# Reshaping a nanobody interface with a Micromonospora EspG family protein

The starting design was a 119-residue nanobody (VHH) set against the strands of an EspG family protein from Micromonospora. All structures and binding outcomes described here came from computational prediction, and none was measured.

Target sequence: MSGWVDVYQRADGRIYVSSHSRVVNGPLVVNGWCRVVAPEATDGEVGSLVQEGLRVGEEPMRGISAEDVKELLRPLLKLAGVRSFAALARGTRAVGVERDESGSYVIVSTENRGVRTGFLFTDEKVTVPANSAVEEVGRAVRRGLGDSSIVATADQR

Starting nanobody: EVQLLESGGGLVQPGGSLRLSCAASGRINRFLSMAWFRQAPGKERELVSEILNGGSKDYADSVKGRFTISRDNSKNTLYLQMNSLKPEDTAVYYCNAYVRRGAAGDNYWGQGTLVTVSS

A model of the two together, with the target as the first chain:
């Protein structure tokens, strides 16, 4: 089963990595695993967290309710020091990361349309071959974050 | 709000083929994933195949090698090509889209299309 990782770069430059797992016979959802690195973290440090998050996300989950999903998001909110995902999202760039059947990483950029619309994926992708050095993964993530955008929408209050 | 409408179901003989389509009201290149699920009478709904935003595909073991998921972003349509159909593939097939909206993603479901594989 494929995992998914969200990577958030907040306005202060800190980077958050949040893992997702498939619910058996259900969708991909947050699984509670998340990490943060400083703005000056190396490409290798970023790449390592993405690889670990994808590995954790390979384990499917069972019996996950909508209330459980809210609790599984709480570690990310606590790590970022915010009370809601809306607060996390303000001023934030994001990418999604998946692995394909060959083991290649695909990094997909987003457009942050504000708290009501959320992060919308774009057609901008970066692909990293399966056997690439971990630094290449981290570099691709940073490139994808750079290709992502933030639309200054009025209502994030 | 995303609306999903399936089509292409029908009655087919074992060994036959069908192609299911799912037209979405929103731009599907913006979804985290789209998927096909199926539910046979008296059974729980099960995942048949999923395609992630970046293009990664996954298949249930029972359909691997026979079914192919694909999408056309310009037409906002998801497809399921079903080959070498077997009686156990008989089910209502549902289109699903998973849209990330922060804390909890939203799942959207179509009404389903019936596939019957019978002699």
């Amino acid at each position: 089963m494929s995992g998914w990782v969200d990577v958030y770069q907040r306005a202060d430059g800190r980077i958050y990595v949040s893992s997702h797992s498939r619910v058996v016979n259900g969708p991909l959802v947050v699984n509670g695993w998340c990490r943060v690195v400083a703005p000056e973290a190396t490409d290798g440090e970023v790449g390592s967290l993405v690889q670990e998050g994808l590995r954790v996300g390979e384990e499917p989950m069972r019996g996950i309710s909508a209330e459980d999903v809210k609790e599984l998001l709480r570690p990310l909110l606590k790590l970022a020091g915010v009370r809601s995902f809306a607060a996390l999202a303000r001023g934030t760039r994001a990418v999604g990361v998946e692995r394909d059947e060959s083991g290649s990483y695909v990094i997909v950029s987003t457009e942050n349309r504000g708290v009501r619309t959320g992060f919308l994926f774009t057609d901008e992708k970066v692909t990293v071959p399966a056997n690439s050095a971990v630094e290449e993964v981290g570099r691709a993530v940073r490139r994808g974050l750079g290709d992502s955008s933030i639309v200054a929408t009025a209502d994030q209050r | 709000e995303v609306q999903l409408l399936e089509s292409g179901g029908g009655l087919v003989q074992p060994g036959g083929s069908l192609r299911l389509s799912c037209a979405a009201s929103g731009r599907i290149n913006r979804f985290l994933s789209m998927a096909w699920f199926r539910q046979a009478p008296g059974k729980e709904r099960e995942l048949v195949s999923e395609i992630l935003n970046g293009g990664s595909k996954d298949y249930a073991d029972s359909v691997k090698g026979r079914f192919t998921i694909s999408r056309d972003n310009s037409k906002n349509t998801l497809y399921l090509q079903m080959n070498s159909l077997k009686p156990e593939d008989t089910a209502v097939y549902y289109c699903n889209a998973y849209v990330r909206r922060g804390a909890a993603g939203d799942n959207y479901w179509g009404q389903g299309t019936l596939v019957t594989v019978s002699s």

Residues are numbered sequentially along each chain, without an antibody numbering scheme, and belong to the binder unless marked as the target's.

In CDR2, the backbone of Gly54, Gly55 and Ser56 hydrogen-bonded to target Glu98, while Glu50 and Asp58 formed salt bridges with target Arg22. Leu32 of CDR1 and Asn53 of CDR2 rested on an aromatic patch made of target Trp4 and Phe121. In CDR3, Tyr98 lay over target Pro27 and Leu28, Arg100 paired with target Asp6, and Ala103 reached the target's helical residues Leu73 and Phe85. Framework residues Phe37 and Leu47 met the target around its Asn25.

## The flanks of the interface

The interface after Asp58Tyr/Ala104Leu was plausibly more stable in the model than that of the starting design. Tyr58 gave up the salt bridge to target Arg22 but stayed against target Met1. In CDR3, Ala104 had only grazed target Val69, whereas the longer leucine settled onto it. Added nonpolar contact may have outweighed the lost charge pair, though neither replacement was tested alone. This variant became the template, the design on which further replacements were made.

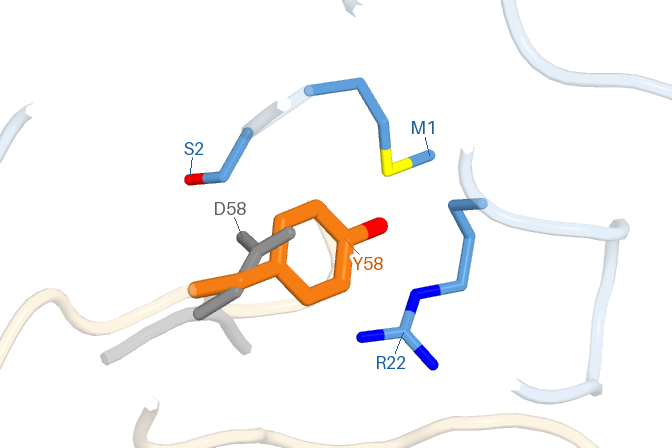
Asp58Tyr, with the old side chain in gray, the new one in orange, and target Met1, Ser2 and Arg22 in blue. These views use one predicted model apiece and draw its polar contacts as dashes; the description keeps to bonds found in a majority of the models.

With Leu32Val/Ser56Lys, predicted affinity fell far below the template's. Val32 still met target Trp4 and Phe121. Lys56 lay against target Ser2 and Asp100 but lacked serine's hydrogen bonds to target Glu98, Arg99 and Asp100, and Gly55 also lost its bond to target Glu98. A positive charge can look attractive beside acidic residues, yet a small hydroxyl side chain probably fitted this site better. The template was kept.

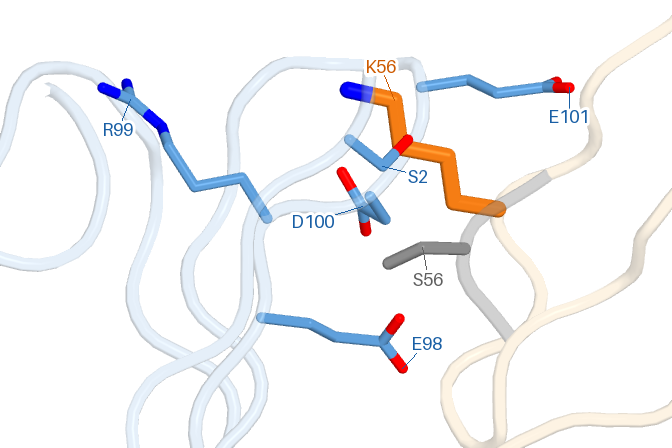
Ser56Lys beside target Ser2 and the target stretch from Glu98 to Glu101.

## The CDR2 turn and target Glu98

The binder with Asn53His/Gly54Ser was expected to bind far less avidly than the template. Asn53 had leaned on target Phe121, and the Gly54 backbone had bonded to target Glu98. The variant could not be placed reliably, so its contacts are unknown. Glycine allows backbone angles that other residues adopt with difficulty, which may have mattered in this turn.

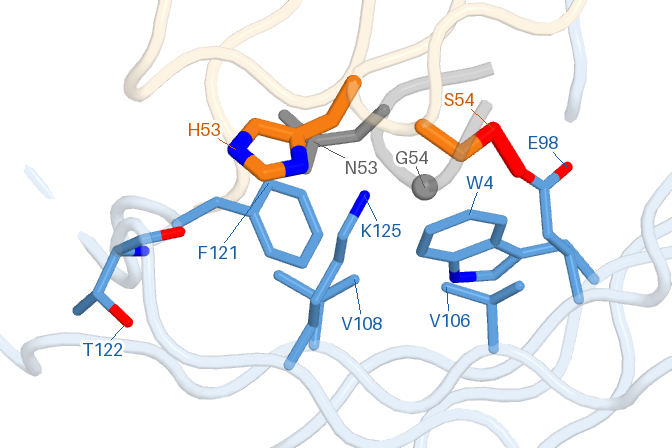
Asn53His/Gly54Ser among target Trp4, Glu98, Phe121 and Lys125.

The model indicated that Leu52Pro/Leu104Tyr greatly weakened the interface. The leucines had touched separate regions, Leu52 at target Trp4 and Glu98 and Leu104 at target Val69, and no dependable arrangement emerged for their successors. Proline restricts the backbone and lacks an amide hydrogen, so it could have distorted the approach to the CDR2 turn.

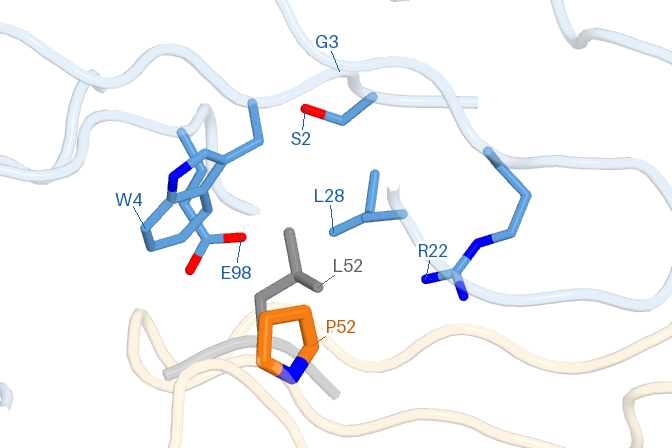
Leu52Pro with target Trp4, Arg22, Leu28 and Glu98.

Gly54Asn/Lys57Asn appeared to impair predicted binding severely. In the template, Gly54 bonded to target Glu98 and Lys57 lay along target Glu101. The variant's position was too uncertain to show what became of either contact. Another poor result without Gly54 suggested that the turn needed glycine, although the accompanying replacement may have contributed.

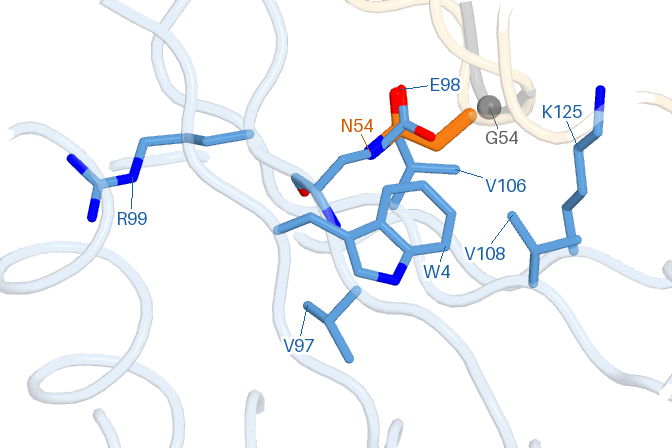
Gly54Asn, with the variant laid onto the earlier design's pose, near target Glu98, Val106, Val108 and Lys125.

When Arg30Lys/Phe31Ser/Leu52Asn went into the binder, computed affinity dropped steeply. Arg30 had contacted target Leu120 and bonded to the backbone of target Phe121, a residue that Phe31 only brushed. Leu52 had offered a nonpolar surface to target Trp4. A polar asparagine may have suited that setting poorly, but without a trustworthy structure the cause stayed open.

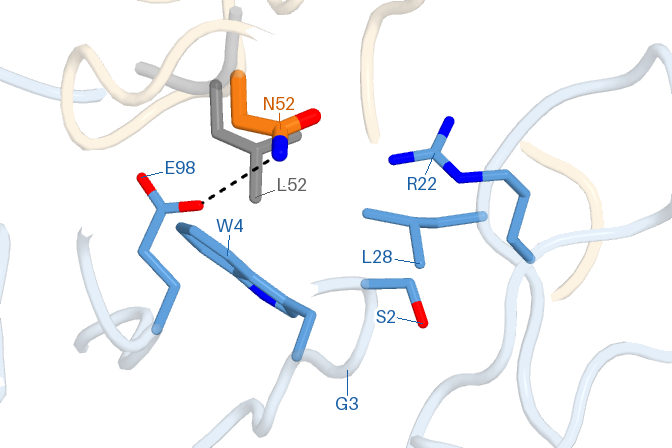
Leu52Asn near target Trp4, Arg22, Leu28 and Glu98.

After Gly54Val/Tyr58Phe, the modelled interface was plausibly much less stable. Val54 pressed against target Glu98 and Val106, but the backbone hydrogen bonds from positions 54, 55 and 56 to target Glu98 disappeared. Phe58 made no lasting contact where tyrosine had met target Met1. The branched valine probably disturbed the turn, showing how a new hydrophobic contact can come at the expense of a polar network.

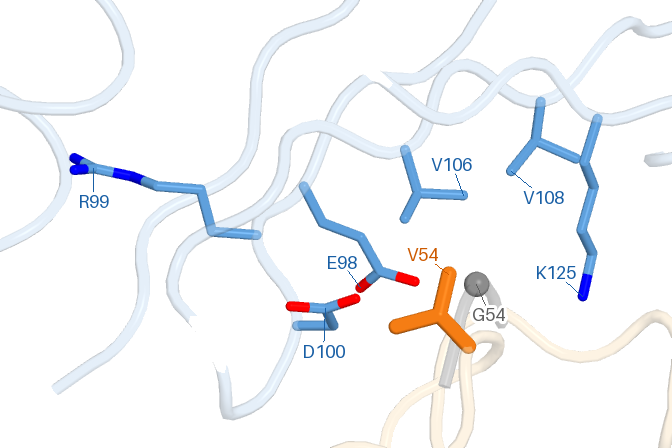
Gly54Val beside target Glu98, Val106, Val108 and Lys125.

With Leu52Val/Leu104Tyr, predicted affinity fell, and the template again stayed as it was. Both new side chains touched more of the target: Val52 added target Leu28, and Tyr104 added target Lys70 and Leu73. However, Ser56 lost its packing and backbone bond with target Glu98, along with its bond to target Asp100, which may have cost more. Since the Leu52Pro variant also carried Tyr104, valine was evidently better tolerated than proline at position 52.

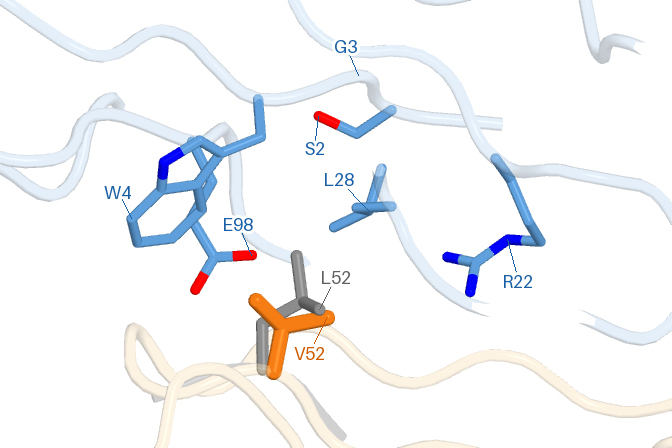
Leu52Val with target Trp4, Arg22, Leu28 and Glu98.

## Around target Trp4 and Phe121

The binder with Phe31Ile/Lys57Thr/Asn107Gln was expected to bind more avidly than the template. The longer Gln107 rested on target Pro27, which asparagine had scarcely reached. Ile31 remained marginal at target Phe121, and Thr57 only skimmed target Ser2 and Glu101. Elsewhere, Asn29 traded its bond to target Asp123 for contact with target Leu120 and a backbone-to-backbone bond with target Phe121, while Asn53 took over from Leu52 against target Trp4. The gain may have come from this resettling as much as from any one side chain. All three replacements entered the template.

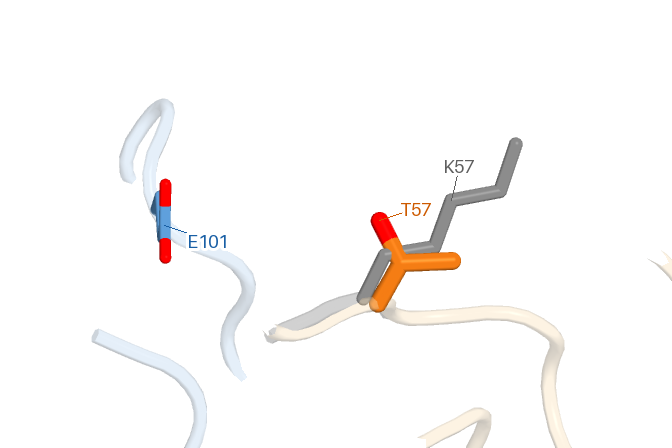
Lys57Thr next to target Glu101.

According to the model, Arg27Leu/Leu32Tyr/Asn53Ala weakened the interface. Position 27 had no persistent contact before or after. Tyr32 stayed on the aromatic patch, reached target His20 and hydrogen-bonded to target Asp6. Ala53 also stayed on the patch but lost the backbone bond that Asn53 made to target Glu98, and Leu47 lost its bond to target Asn25. Tyrosine's extra contacts apparently did not compensate.

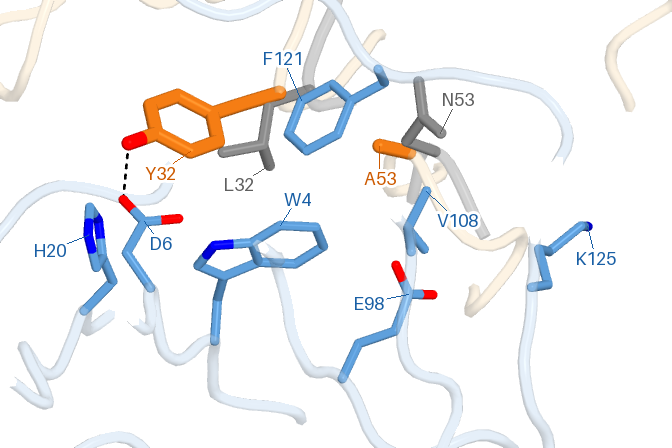
Leu32Tyr/Asn53Ala among target Trp4, Asp6, His20, Glu98 and Phe121.

Leu32Tyr/Arg101Lys appeared to impair computed binding greatly. Tyr32 met target Trp4 and Phe121 as leucine had, this time without bonding to target Asp6, and neither residue at position 101 held a steady contact. Leu104 slipped away from target Leu73, while Leu52 regained target Trp4. These modest shifts did not explain so large a loss.

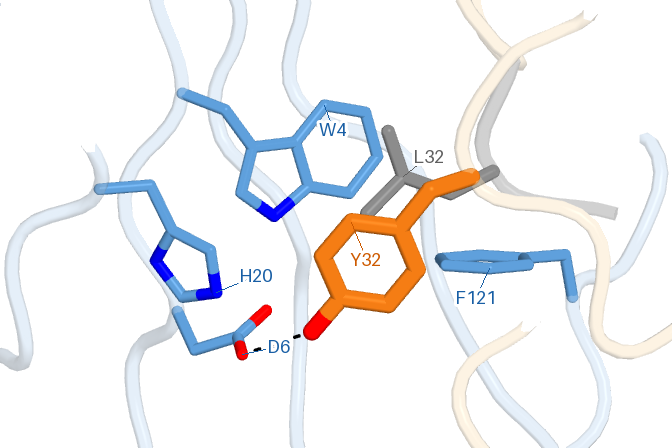
Leu32Tyr with target Trp4, Asp6, His20 and Phe121.

When Asn53Ala/Ala103Gly was introduced, predicted affinity fell. Ala53 again kept the aromatic patch and lost the backbone bond to target Glu98. Gly103 only brushed target Val30, Leu73 and Phe85, whereas alanine's methyl group had nestled against the latter two. Either change could have mattered, but the recurring loss at position 53 suggested that asparagine helped orient its own backbone.

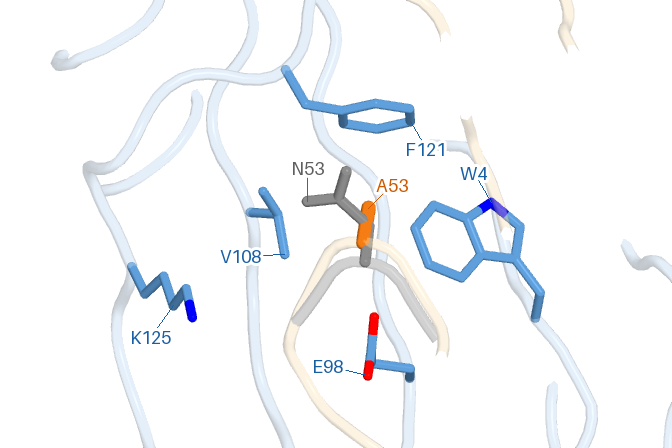
Asn53Ala near target Trp4, Glu98, Phe121 and Lys125.

The predicted interface after Leu32Tyr/Tyr98Val was plausibly less stable, leaving the template unchanged. Tyr32 added contact with target Leu28 and a bond to target Asp6. The smaller Val98 kept target Pro27 but no longer reached target Val29, and Asn53 lost its bond to target Glu98. Tyr32 had now fared poorly with three different sets of partners, hinting that its bulk was unwelcome.

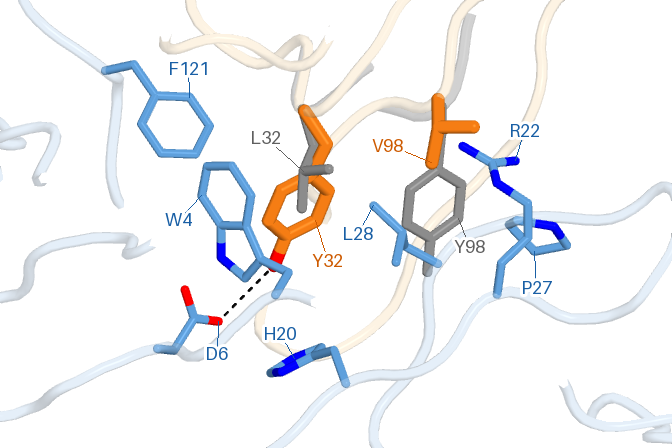
Leu32Tyr/Tyr98Val with target Trp4, Asp6, Pro27, Leu28 and Phe121.

## The CDR3 tip and the length of CDR2

With Arg101Lys/Ala103Gly, computed affinity rose, and this variant became the template. Lys101, like arginine, had no stable partner, and Gly103 loosened alanine's contact with target Leu73 and Phe85. The contacts therefore did not explain the gain, though glycine may have let the loop relax. Each replacement had appeared earlier in a poorer variant, which pointed to Leu32Tyr and Asn53Ala as the likelier liabilities there.

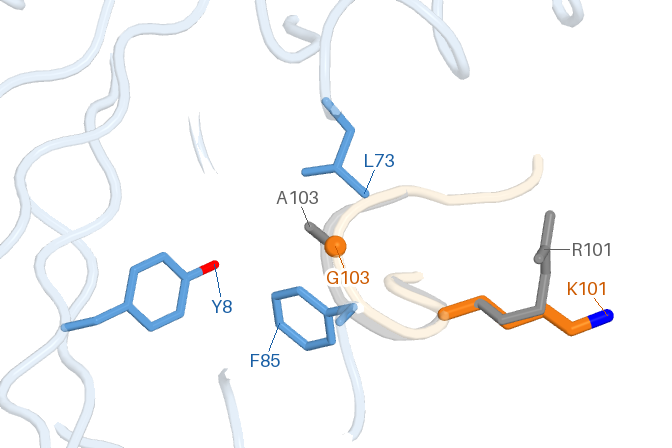
Arg101Lys/Ala103Gly near target Tyr8, Leu73 and Phe85.

The binder with Leu52Ile/Thr57Tyr/Tyr58Leu was predicted to bind much less avidly than the new template. Leu52 had sat among target Ser2, Leu28 and Glu98, Thr57 had lightly touched target Ser2 and Glu101, and Tyr58 had covered target Met1. No convincing placement was found for the variant. Isoleucine, like valine, branches close to the backbone and may have fitted position 52 poorly, but the three effects could not be separated.

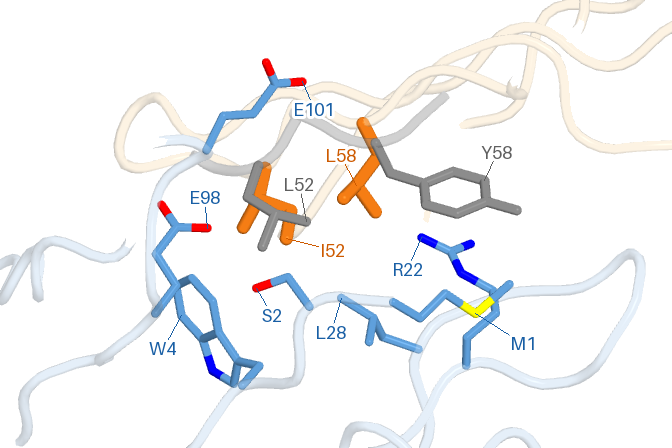
Leu52Ile/Tyr58Leu among target Met1, Ser2, Leu28, Glu98 and Glu101.

In the model, Gly55Ala/Leu104Met weakened the interface sharply. Met104 retained target Val69 and Lys70 but missed target Leu73, so leucine's branched end may have matched that helix better. Ala55 kept its backbone bond to target Glu98, yet Asn53 lost its own and Ser56 no longer lay against that glutamate. New hydrogen bonds to target Arg99, Glu101 and Lys125 apparently did not make up the difference.

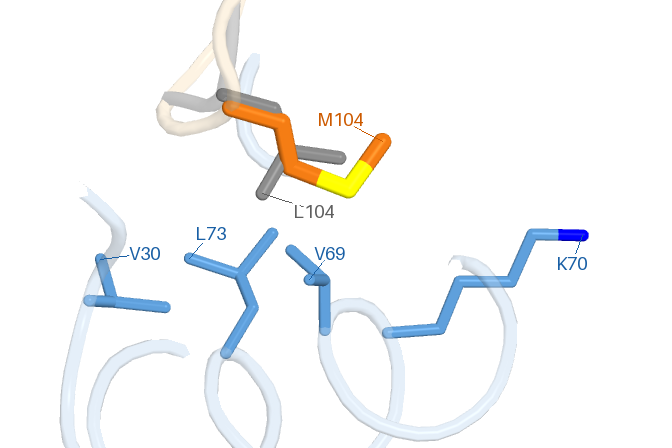
Leu104Met beside target Val30, Val69, Lys70 and Leu73.

Leu32Ile/Tyr58Leu appeared to impair predicted binding and was not carried forward. Ile32 preserved the contacts with target Trp4 and Phe121. Leu58 left target Met1 and made only glancing contact with target Ser2 and Glu101, while Leu47 parted from target Arg22. Those losses may have outweighed the new contacts between Tyr98 and target Leu28, although isoleucine's different shape could also have played a part.

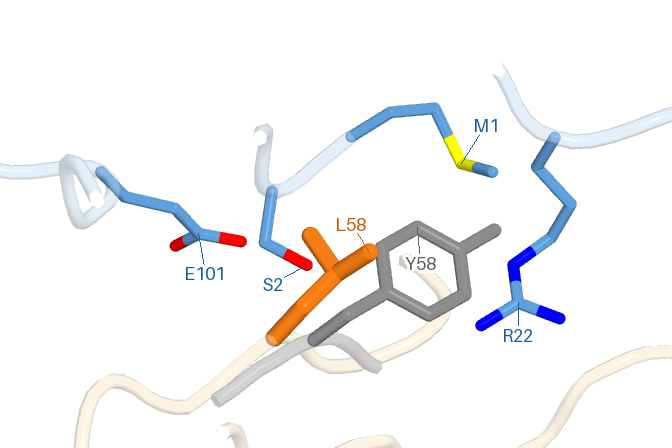
Tyr58Leu with target Met1, Ser2, Arg22 and Glu101.

## The whole interface

The best design overall carried Phe31Ile/Lys57Thr/Asp58Tyr/Arg101Lys/Ala103Gly/Ala104Leu/Asn107Gln. It was predicted to bind far better than the starting design, and its interface was modelled with confidence.

Final nanobody: EVQLLESGGGLVQPGGSLRLSCAASGRINRILSMAWFRQAPGKERELVSEILNGGSTYYADSVKGRFTISRDNSKNTLYLQMNSLKPEDTAVYYCNAYVRKGGLGDQYWGQGTLVTVSS

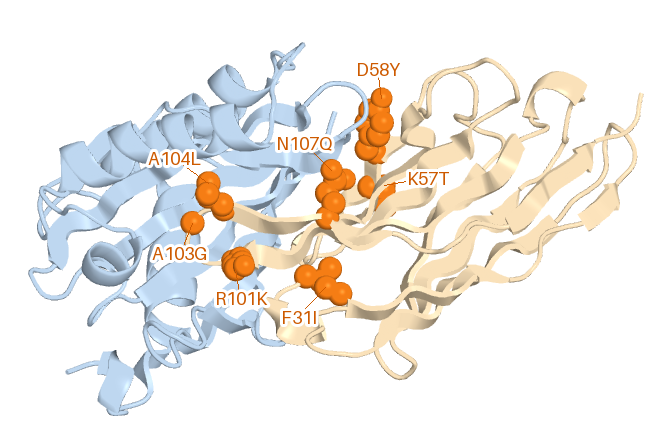
The final complex, with the target in pale blue, the binder in pale orange, and side chains that differ from the start as orange spheres.

The predictions favored a CDR2 turn that presented its backbone to target Glu98: Leu52 leading into Asn53, glycines at 54 and 55, and a small hydrogen-bonding serine at 56. Every variant that altered this stretch fared worse, although each carried more than one replacement. They also favored leucine at 32 on target Trp4 and Phe121, tyrosine at 58 on target Met1, and tyrosine at 98 across target Pro27 and Val29, with Gln107 also on that proline. At the CDR3 tip, the preferred combination placed a flexible Gly103 beside a hydrophobic Leu104 on target Val69, Lys70 and Leu73. The salt bridges from Glu50 to target Arg22 and from Arg100 to target Asp6 were present in the final design, as was one from Lys64 to target Glu101, but none was tested by replacement.

The predictions argued against side chains on the turn's glycines, proline or other substitutes for Leu52, lysine at 56, and tyrosine at 32 or 104. Larger residues often touched more of this target without improving the outcome, and the favored designs added nonpolar contact at the edges while preserving the hydrogen bonds around target Glu98.